Mutating a minibinder against a colicin D domain-containing protein from Haloferacaceae

Target sequence: MGDRHRNSGASTPEKFKHASDFGVSGSWNKENKQKFKRALIDHITDSDTIVIDGTYHNKPVIHLFNTVTNNNVITSQSGEFISGWALSEDQKKHITTTGDL

Starting binder sequence: NFIFDIAEENPGRSEEEYAKLFKKKFDEEIAKIKKESGDKKKVKKLRRKERKKFKFLKIILNLLKSLDQ

In silico complex, binder last:
């Protein structure tokens, strides 16, 4: 491990932070990573999931928003996972009107 | 969802190779429907589902890769 600066996401992956919203509870380990990957694929391929081109923290992203569960998955424009969680009503209103979070 | 299973059983494949594997699986499922019932509406519905999943193929593969280290 080389010299590095402290990063707020270094101890627990930001990617796993809200996995319980997708039905995956517990620690970040091999088993739960596989469960989370499956849950994310199920989310993306669900018929109620829509694509919203927008922003997240002022960066261009794709929102994959499920109108039934209110779960949103955020990817880079190439599909790399950034984050995902169950949106509040205010967040849902915001992304469906402006595409911004 | 057989997309996740195929990706996990066949790591390190190109996008084109995954597309072939997914299509093979869809063709097998369609062949099963034709053999068992011949329900043309079921076949059409499954072909539409196939098209939607191929639309998201690149995003799905890049997402899975980004979660693996």
């Amino acid at each position: 491990m080389g010299d590095r600066h402290r990063n707020s996401g270094a101890s627990t992956p930001e990617k796993f932070k809200h996995a319980s919203d997708f039905g995956v509870s517990g620690s970040w380990n091999k088993e739960n990573k596989q469960k989370f990957k499956r849950a994310l694929i199920d989310h993306i391929t669900d018929s109620d999931t829509i694509v919203i081109d927008g922003t997240y923290h002022n960066k261009p992203v794709i929102h994959l928003f499920n109108t039934v569960t209110n779960n949103n998955v955020i990817t880079s424009q190439s599909g790399e996972f950034i984050s995902g969680w169950a949106l509040s009503e205010d967040q849902k209103k915001h992304i469906t009107t402006t595409g911004d979070l | 969802n057989f997309i996740f299973d195929i990706a996990e059983e066949n790591p390190g494949r190109s996008e084109e190779e995954y597309a072939k594997l997914f299509k093979k699986k869809f063709d097998e499922e369609i062949a099963k429907i034709k053999k068992e019932s011949g329900d043309k509406k079921k076949v059409k519905k499954l072909r539409r589902k196939e098209r939607k999943k191929f639309k998201f193929l690149k995003i799905i593969l890049n997402l899975l890769k980004s979660l693996d280290q």

Every structure and outcome here is a computed prediction, and none is a laboratory measurement.

1. Would one expect the I3A mutant to bind less well than the starting design, our first incumbent, or best design so far? Yes, weaker binding is predicted. Ile3, in the binder's first helix, rests against Ile41 on a target helix, whereas alanine makes no lasting contact. A methyl group is probably too short to cover this hydrophobic spot, and Ile3 stays.

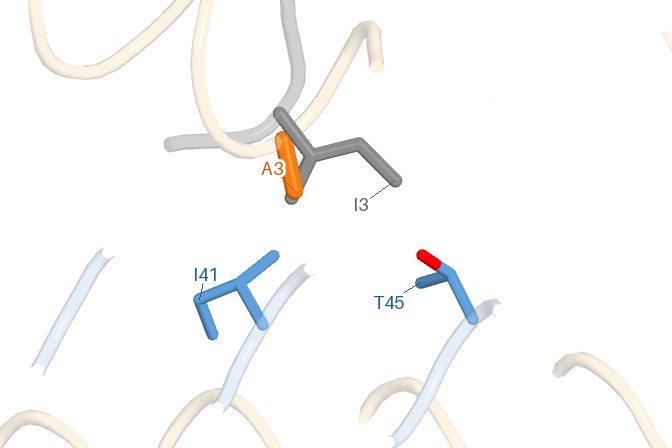
I3A beside target Ile41 and Thr45, with the old side chain gray, the new one orange and target residues blue. Dashes in these pictures mark polar contacts in a single prediction; only those that persist from model to model count as bonds in the text.

2. How does predicted affinity change with F4L+L63M? It holds about steady, so the incumbent stays. In the binder's first helix, Leu4 keeps the phenylalanine's contacts with target Lys37 and Arg38 but loses Ile41. In the third helix, Met63 preserves leucine's packing against target Leu40 and Phe81 and its backbone hydrogen bond to Gly79, and adds Ile44. Both swaps may be tolerated, or their effects may cancel.

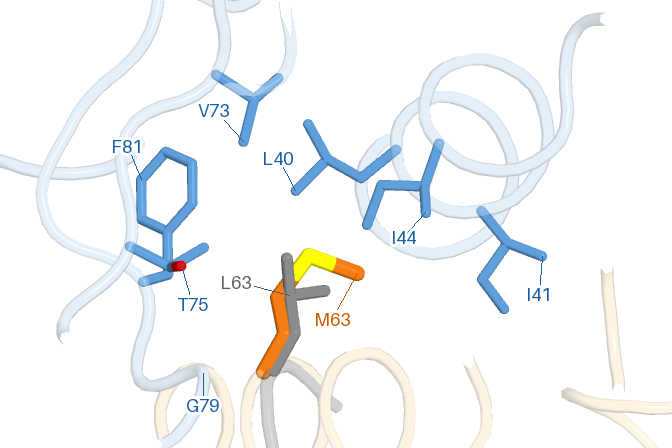
L63M among target Leu40, Ile44, Gly79 and Phe81.

3. Is E8A+L63Y+S66N predicted to bind more tightly or more loosely than the incumbent? Far more loosely, and it is discarded. In the incumbent, Glu8 bonds to target Gln34 and Lys37, Leu63 nestles against target Leu40 and Phe81, and Ser66 hydrogen-bonds to target Lys15 and Phe81. The mutant cannot be placed reliably, so its contacts are unknown. Tyrosine may be too bulky, but any of the mutations could be responsible.

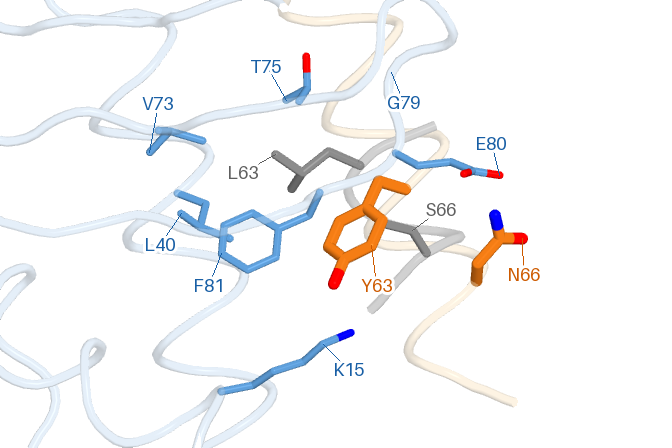
L63Y and S66N with target Lys15, Leu40, Glu80 and Phe81.

4. Should one anticipate weaker binding from L64W? Yes, predicted binding weakens, and leucine is retained. At binder position 64, in the third helix, both side chains lie against target Lys37 and Ile41. Nearby, binder Leu63 gains target Ile44 while binder Leu67 loses target Lys15. The large indole finds no new partner and perhaps nudges the helix.

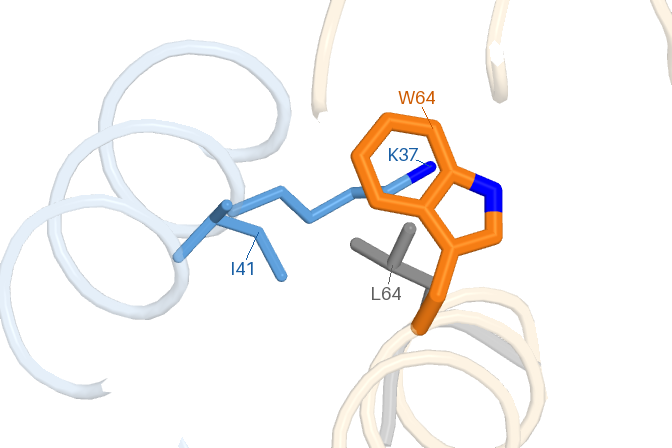
L64W next to target Lys37 and Ile41.

5. What happens to predicted affinity with E8Q+L63A? It falls, and the incumbent stands. Binder Gln8 only grazes target Gln34, giving up glutamate's hydrogen bond there and its salt bridge to Lys37. Binder Ala63 keeps the backbone bond to target Gly79 but no longer reaches Leu40 or Phe81. Losing either the charge pair or the hydrophobic packing could explain the decline.

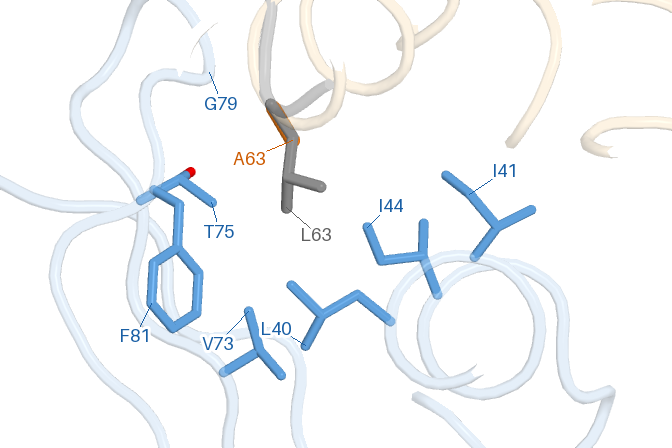
L63A facing target Leu40, Gly79 and Phe81.

6. Does L63E+D68E tighten or loosen predicted binding? It loosens it, and neither mutation is kept. The binder adopts a different pose, in which Glu63 merely brushes target Lys37 and Glu68 lacks aspartate's salt bridges to target Lys33 and Lys37. Burying a carboxylate in leucine's hydrophobic site would be costly and may drive the shift, though the mutations are not tested separately.

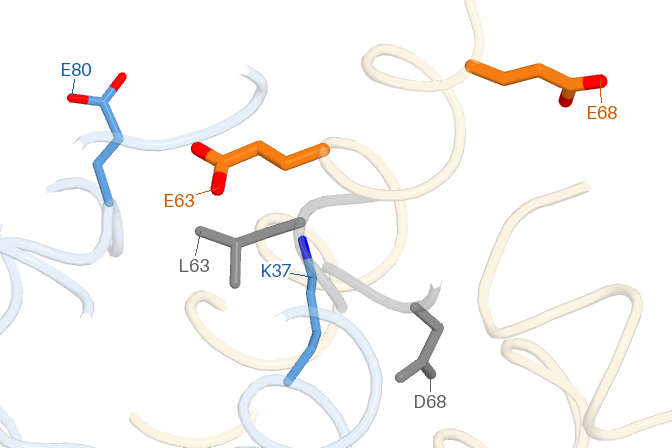
L63E and D68E with target Lys37 and Glu80, the old binder laid onto the new pose.

7. Would one expect K53F+I59L to bind less well than the incumbent? No, better binding is predicted, and this mutant becomes the incumbent. In the binder's third helix, Phe53 packs against target Thr45, which lysine scarcely reaches. Binder Leu59 keeps isoleucine's contact with target Gly79 and adds the target's own Leu64, on a strand. Binder Lys52 also gains a hydrogen bond to the backbone of target Thr49. Broader nonpolar coverage plausibly helps, but neither mutation can take sole credit.

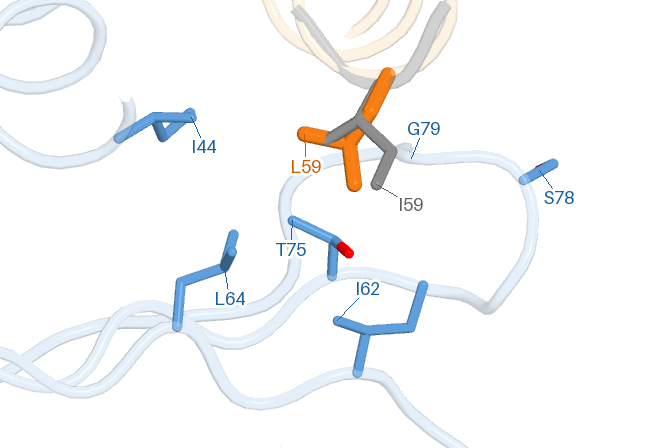
I59L near target Ile62, Leu64 and Gly79.

8. How does F56V affect predicted affinity? It rises, and Val56 is carried forward. Phe56, in the binder's third helix, lies against target Ile44 and Val51, whereas valine only skims Ile44. Elsewhere, binder Asn1 and Ile3 gain contact with target Thr45, and binder Glu8 hydrogen-bonds to target Gln34. The smaller side chain may let the first helix settle closer, outweighing the local loss.

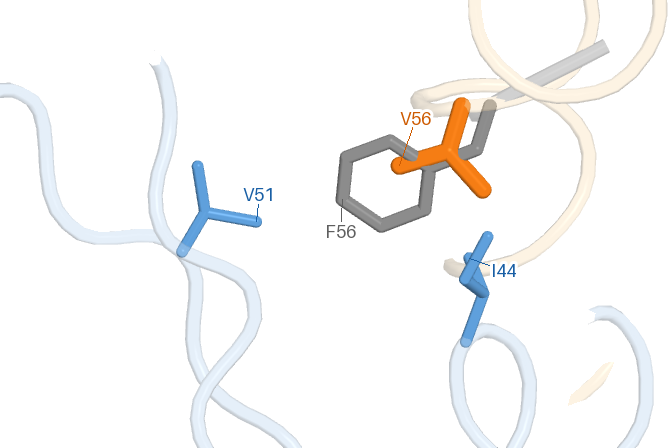
F56V beside target Ile44 and Val51.

9. Is D5E+L59R expected to hold the target more tightly or more loosely? More loosely, so it is set aside. Binder Glu5 preserves aspartate's salt bridge to target Arg38. Binder Arg59 still touches target Ile62 but trades the target's Leu64 for Ser78 and Gly79 in a loop, and binder Ile60 loses target Ile41. A charged group probably suits the hydrophobic strand surface poorly, although D5E may contribute.

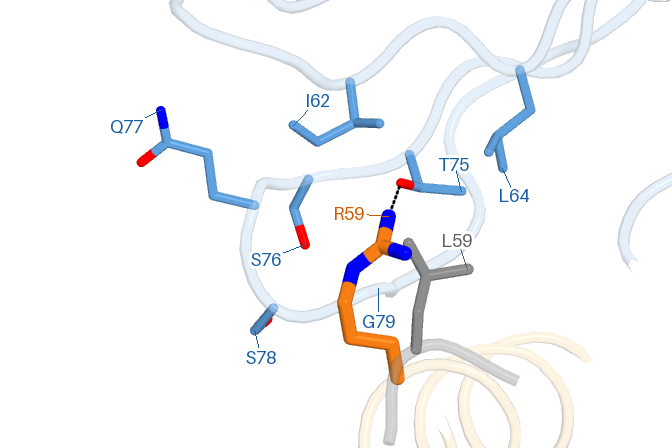
L59R with target Ile62, Leu64, Ser78 and Gly79.

10. Would one anticipate weaker binding from E8N+L64V+L67F? Yes, much weaker binding is predicted, and the incumbent remains. Binder Asn8 offers target Lys37 a hydrogen bond in place of a salt bridge and loses Gln34. Binder Val64 keeps leucine's partners. Binder Phe67 extends beyond target Lys37 and Phe81 to Lys33, Phe36 and Leu40, while binder Asn1, Leu59 and Ile60 shed contacts. The ring may wedge the interface apart, or the lost charge may matter more.

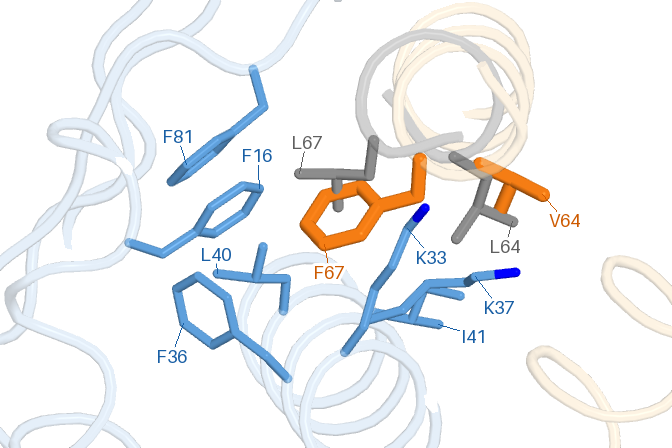
L67F and L64V among target Lys33, Phe36, Lys37, Leu40, Ile41 and Phe81.

11. What change in predicted affinity follows L59H+S66Y? It falls steeply, and both mutations are dropped. Binder His59 keeps target Ile62 and Leu64 and adds a hydrogen bond to Thr75. Binder Tyr66 engages target Lys15 and Phe81 but forfeits serine's bond to the Phe81 backbone. Binder Asn1 and Ile3 also lose target Thr45. The new contacts may not repay the cost of burying a polar ring or accommodating tyrosine.

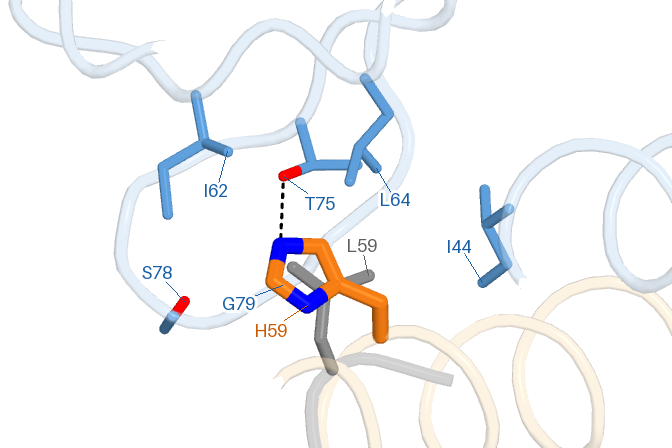
L59H beside target Ile62, Leu64, Thr75 and Gly79.

12. Does S66T make predicted binding tighter or looser? Looser, so serine stays. Near the end of the binder's third helix, either residue touches target Glu80 and hydrogen-bonds to the backbone of Phe81. Binder Leu67 gains target Leu40, while binder Leu59 loses target Leu64. The extra methyl may crowd the target loop, but the contacts give no clear explanation.

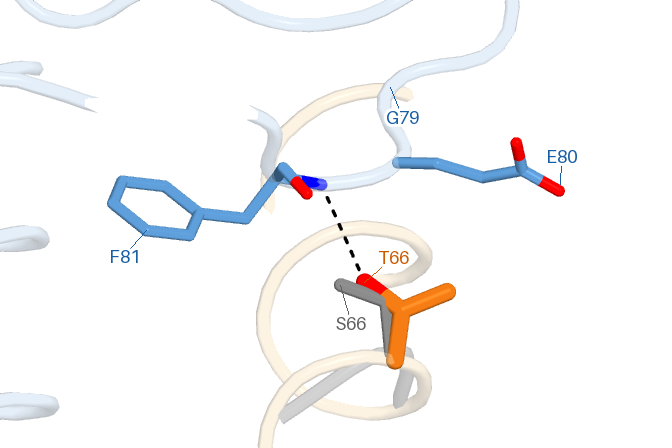
S66T against target Gly79, Glu80 and Phe81.

13. Should one expect N1D+F4L+K41A to bind less well than the incumbent? No, stronger binding is predicted, and all three mutations are adopted. At the binder's tip, Asp1 exchanges asparagine's hydrogen bonds to target Asp42 and Thr45 for a backbone bond to Arg38, despite sitting near the like-charged Asp42. Binder Leu4 adds target Ile41, and binder Lys49 gains a salt bridge to target Asp42. Binder position 41 has no stable contact before or after. The helices may seat better, but no single mutation can be credited.

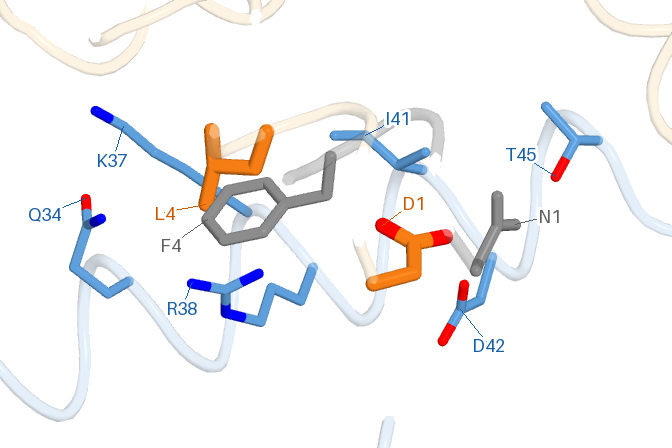
F4L and N1D with target Gln34, Lys37, Arg38, Ile41, Asp42 and Thr45.

14. How does predicted affinity respond to I3T+L63M? It falls, leaving the incumbent in place. Binder Thr3 still touches target Ile41, and binder Met63 again adds target Ile44. However, binder Glu8 and Lys49 lose their salt bridges, and Asp1 its backbone bond. Since methionine appears tolerated in mutant 2, suspicion falls on the smaller, more polar threonine.

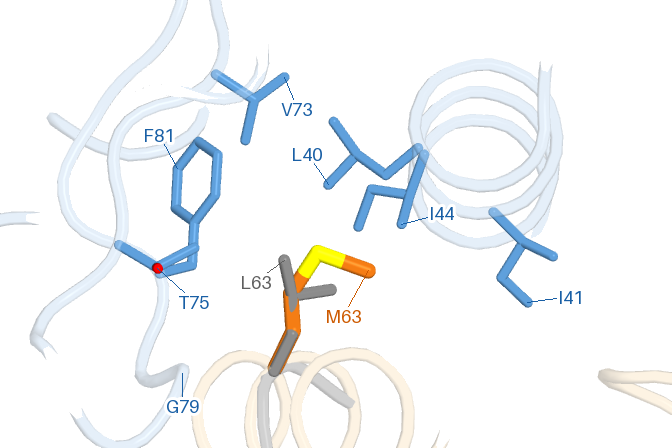
L63M near target Leu40, Ile41, Ile44 and Phe81.

15. Is K34E+K44R predicted to bind more tightly or more loosely? Neither: it is expected to bind about as well, and is not adopted. Binder positions 34 and 44, in the second and third helices, make no persistent target contact before or after. That probably explains why even a charge reversal matters so little.

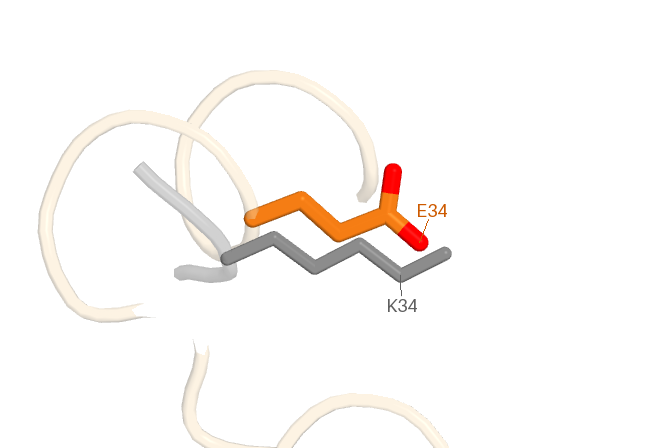
K34E, with no target residue close enough to be drawn.

16. Would one anticipate weaker binding from F22A? Yes, far weaker binding is predicted, and Phe22 stays. Neither side chain at this position in the binder's second helix has a stable target contact, so the interface does not explain the result. The ring may support the core that holds the binding helices in place.

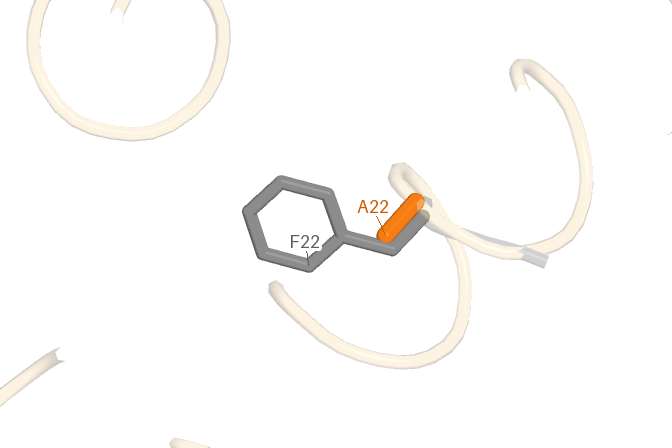
F22A, with no target residue near enough to show.

17. What does F22A+L63M do to predicted affinity? It lowers it, and the incumbent is kept. Binder position 22 remains out of contact, while Met63 adds target Ile44 to leucine's partners. The drop is milder than with F22A alone, so the extra packing may partly compensate in this background.

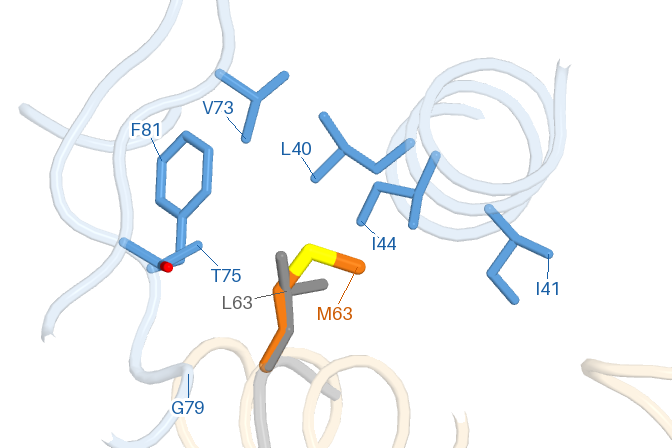
L63M with target Leu40, Ile44, Gly79 and Phe81.

18. Does R51K+L63M tighten or loosen predicted binding? Neither: comparable binding is expected, and the incumbent stands. Binder position 51, in the third helix, stays positive and has no lasting target contact either way. Binder Met63 once more reaches target Ile44 while retaining Leu40, Gly79 and Phe81, suggesting an acceptable substitute with no clear advantage here.

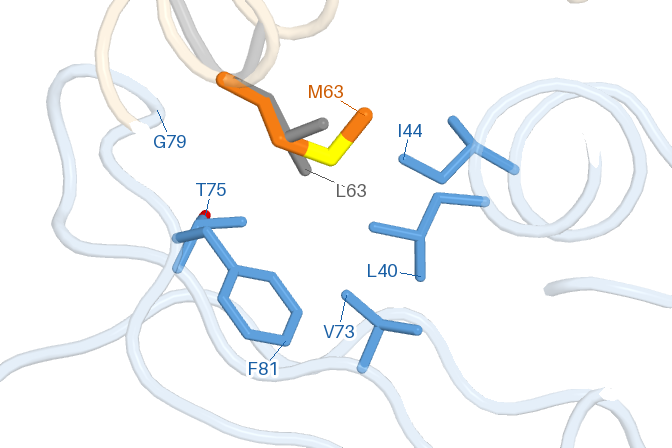
L63M beside target Leu40, Ile44 and Phe81.

The best design is mutant 13, which carries N1D+F4L+K41A+K53F+F56V+I59L and is predicted, with a confidently modelled interface, to bind far better than the start.

Final binder sequence: DFILDIAEENPGRSEEEYAKLFKKKFDEEIAKIKKESGDKAKVKKLRRKERKFFKVLKLILNLLKSLDQ

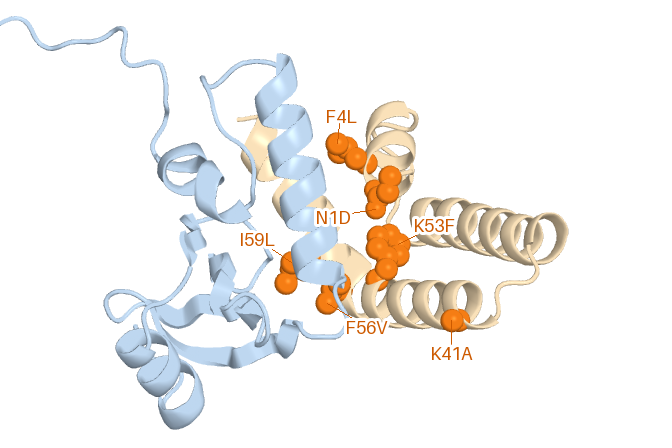
The whole final complex, with the target pale blue, the binder pale orange and side chains that differ from the start as orange spheres.

The predictions favor a binder that covers this target's hydrophobic surface with medium-sized aliphatic side chains. Binder Ile3, Leu4 and Leu64 gather around target Ile41, and binder Val56, Leu59 and Ile60 around target Ile44, with Leu59 also reaching the target's Ile62 and Leu64. Binder Leu63 and Leu67 meet target Phe81, and methionine appears acceptable at 63. Fit seems to count for more than size, since valine outperforms phenylalanine at binder position 56 and leucine outperforms tryptophan at 64.

Around this patch, the favored design pairs its Asp5, Glu8 and Asp68 with the target's basic Lys33, Lys37 and Arg38, and its Lys49 with target Asp42. Binder Lys52 and Phe53 cover target Thr45, while the small polar Asn62 and Ser66 bond to the target's loop backbone at Ser78 and Phe81.

The predictions argue against shrinking binder Ile3, enlarging Ser66 or removing the Phe22 ring, even though it lies outside the interface. Less certainly, because these mutations come in combinations, they disfavor neutralizing binder Glu8, putting polar or charged groups at 59 or 63, trimming 63 to alanine, and placing phenylalanine at 67.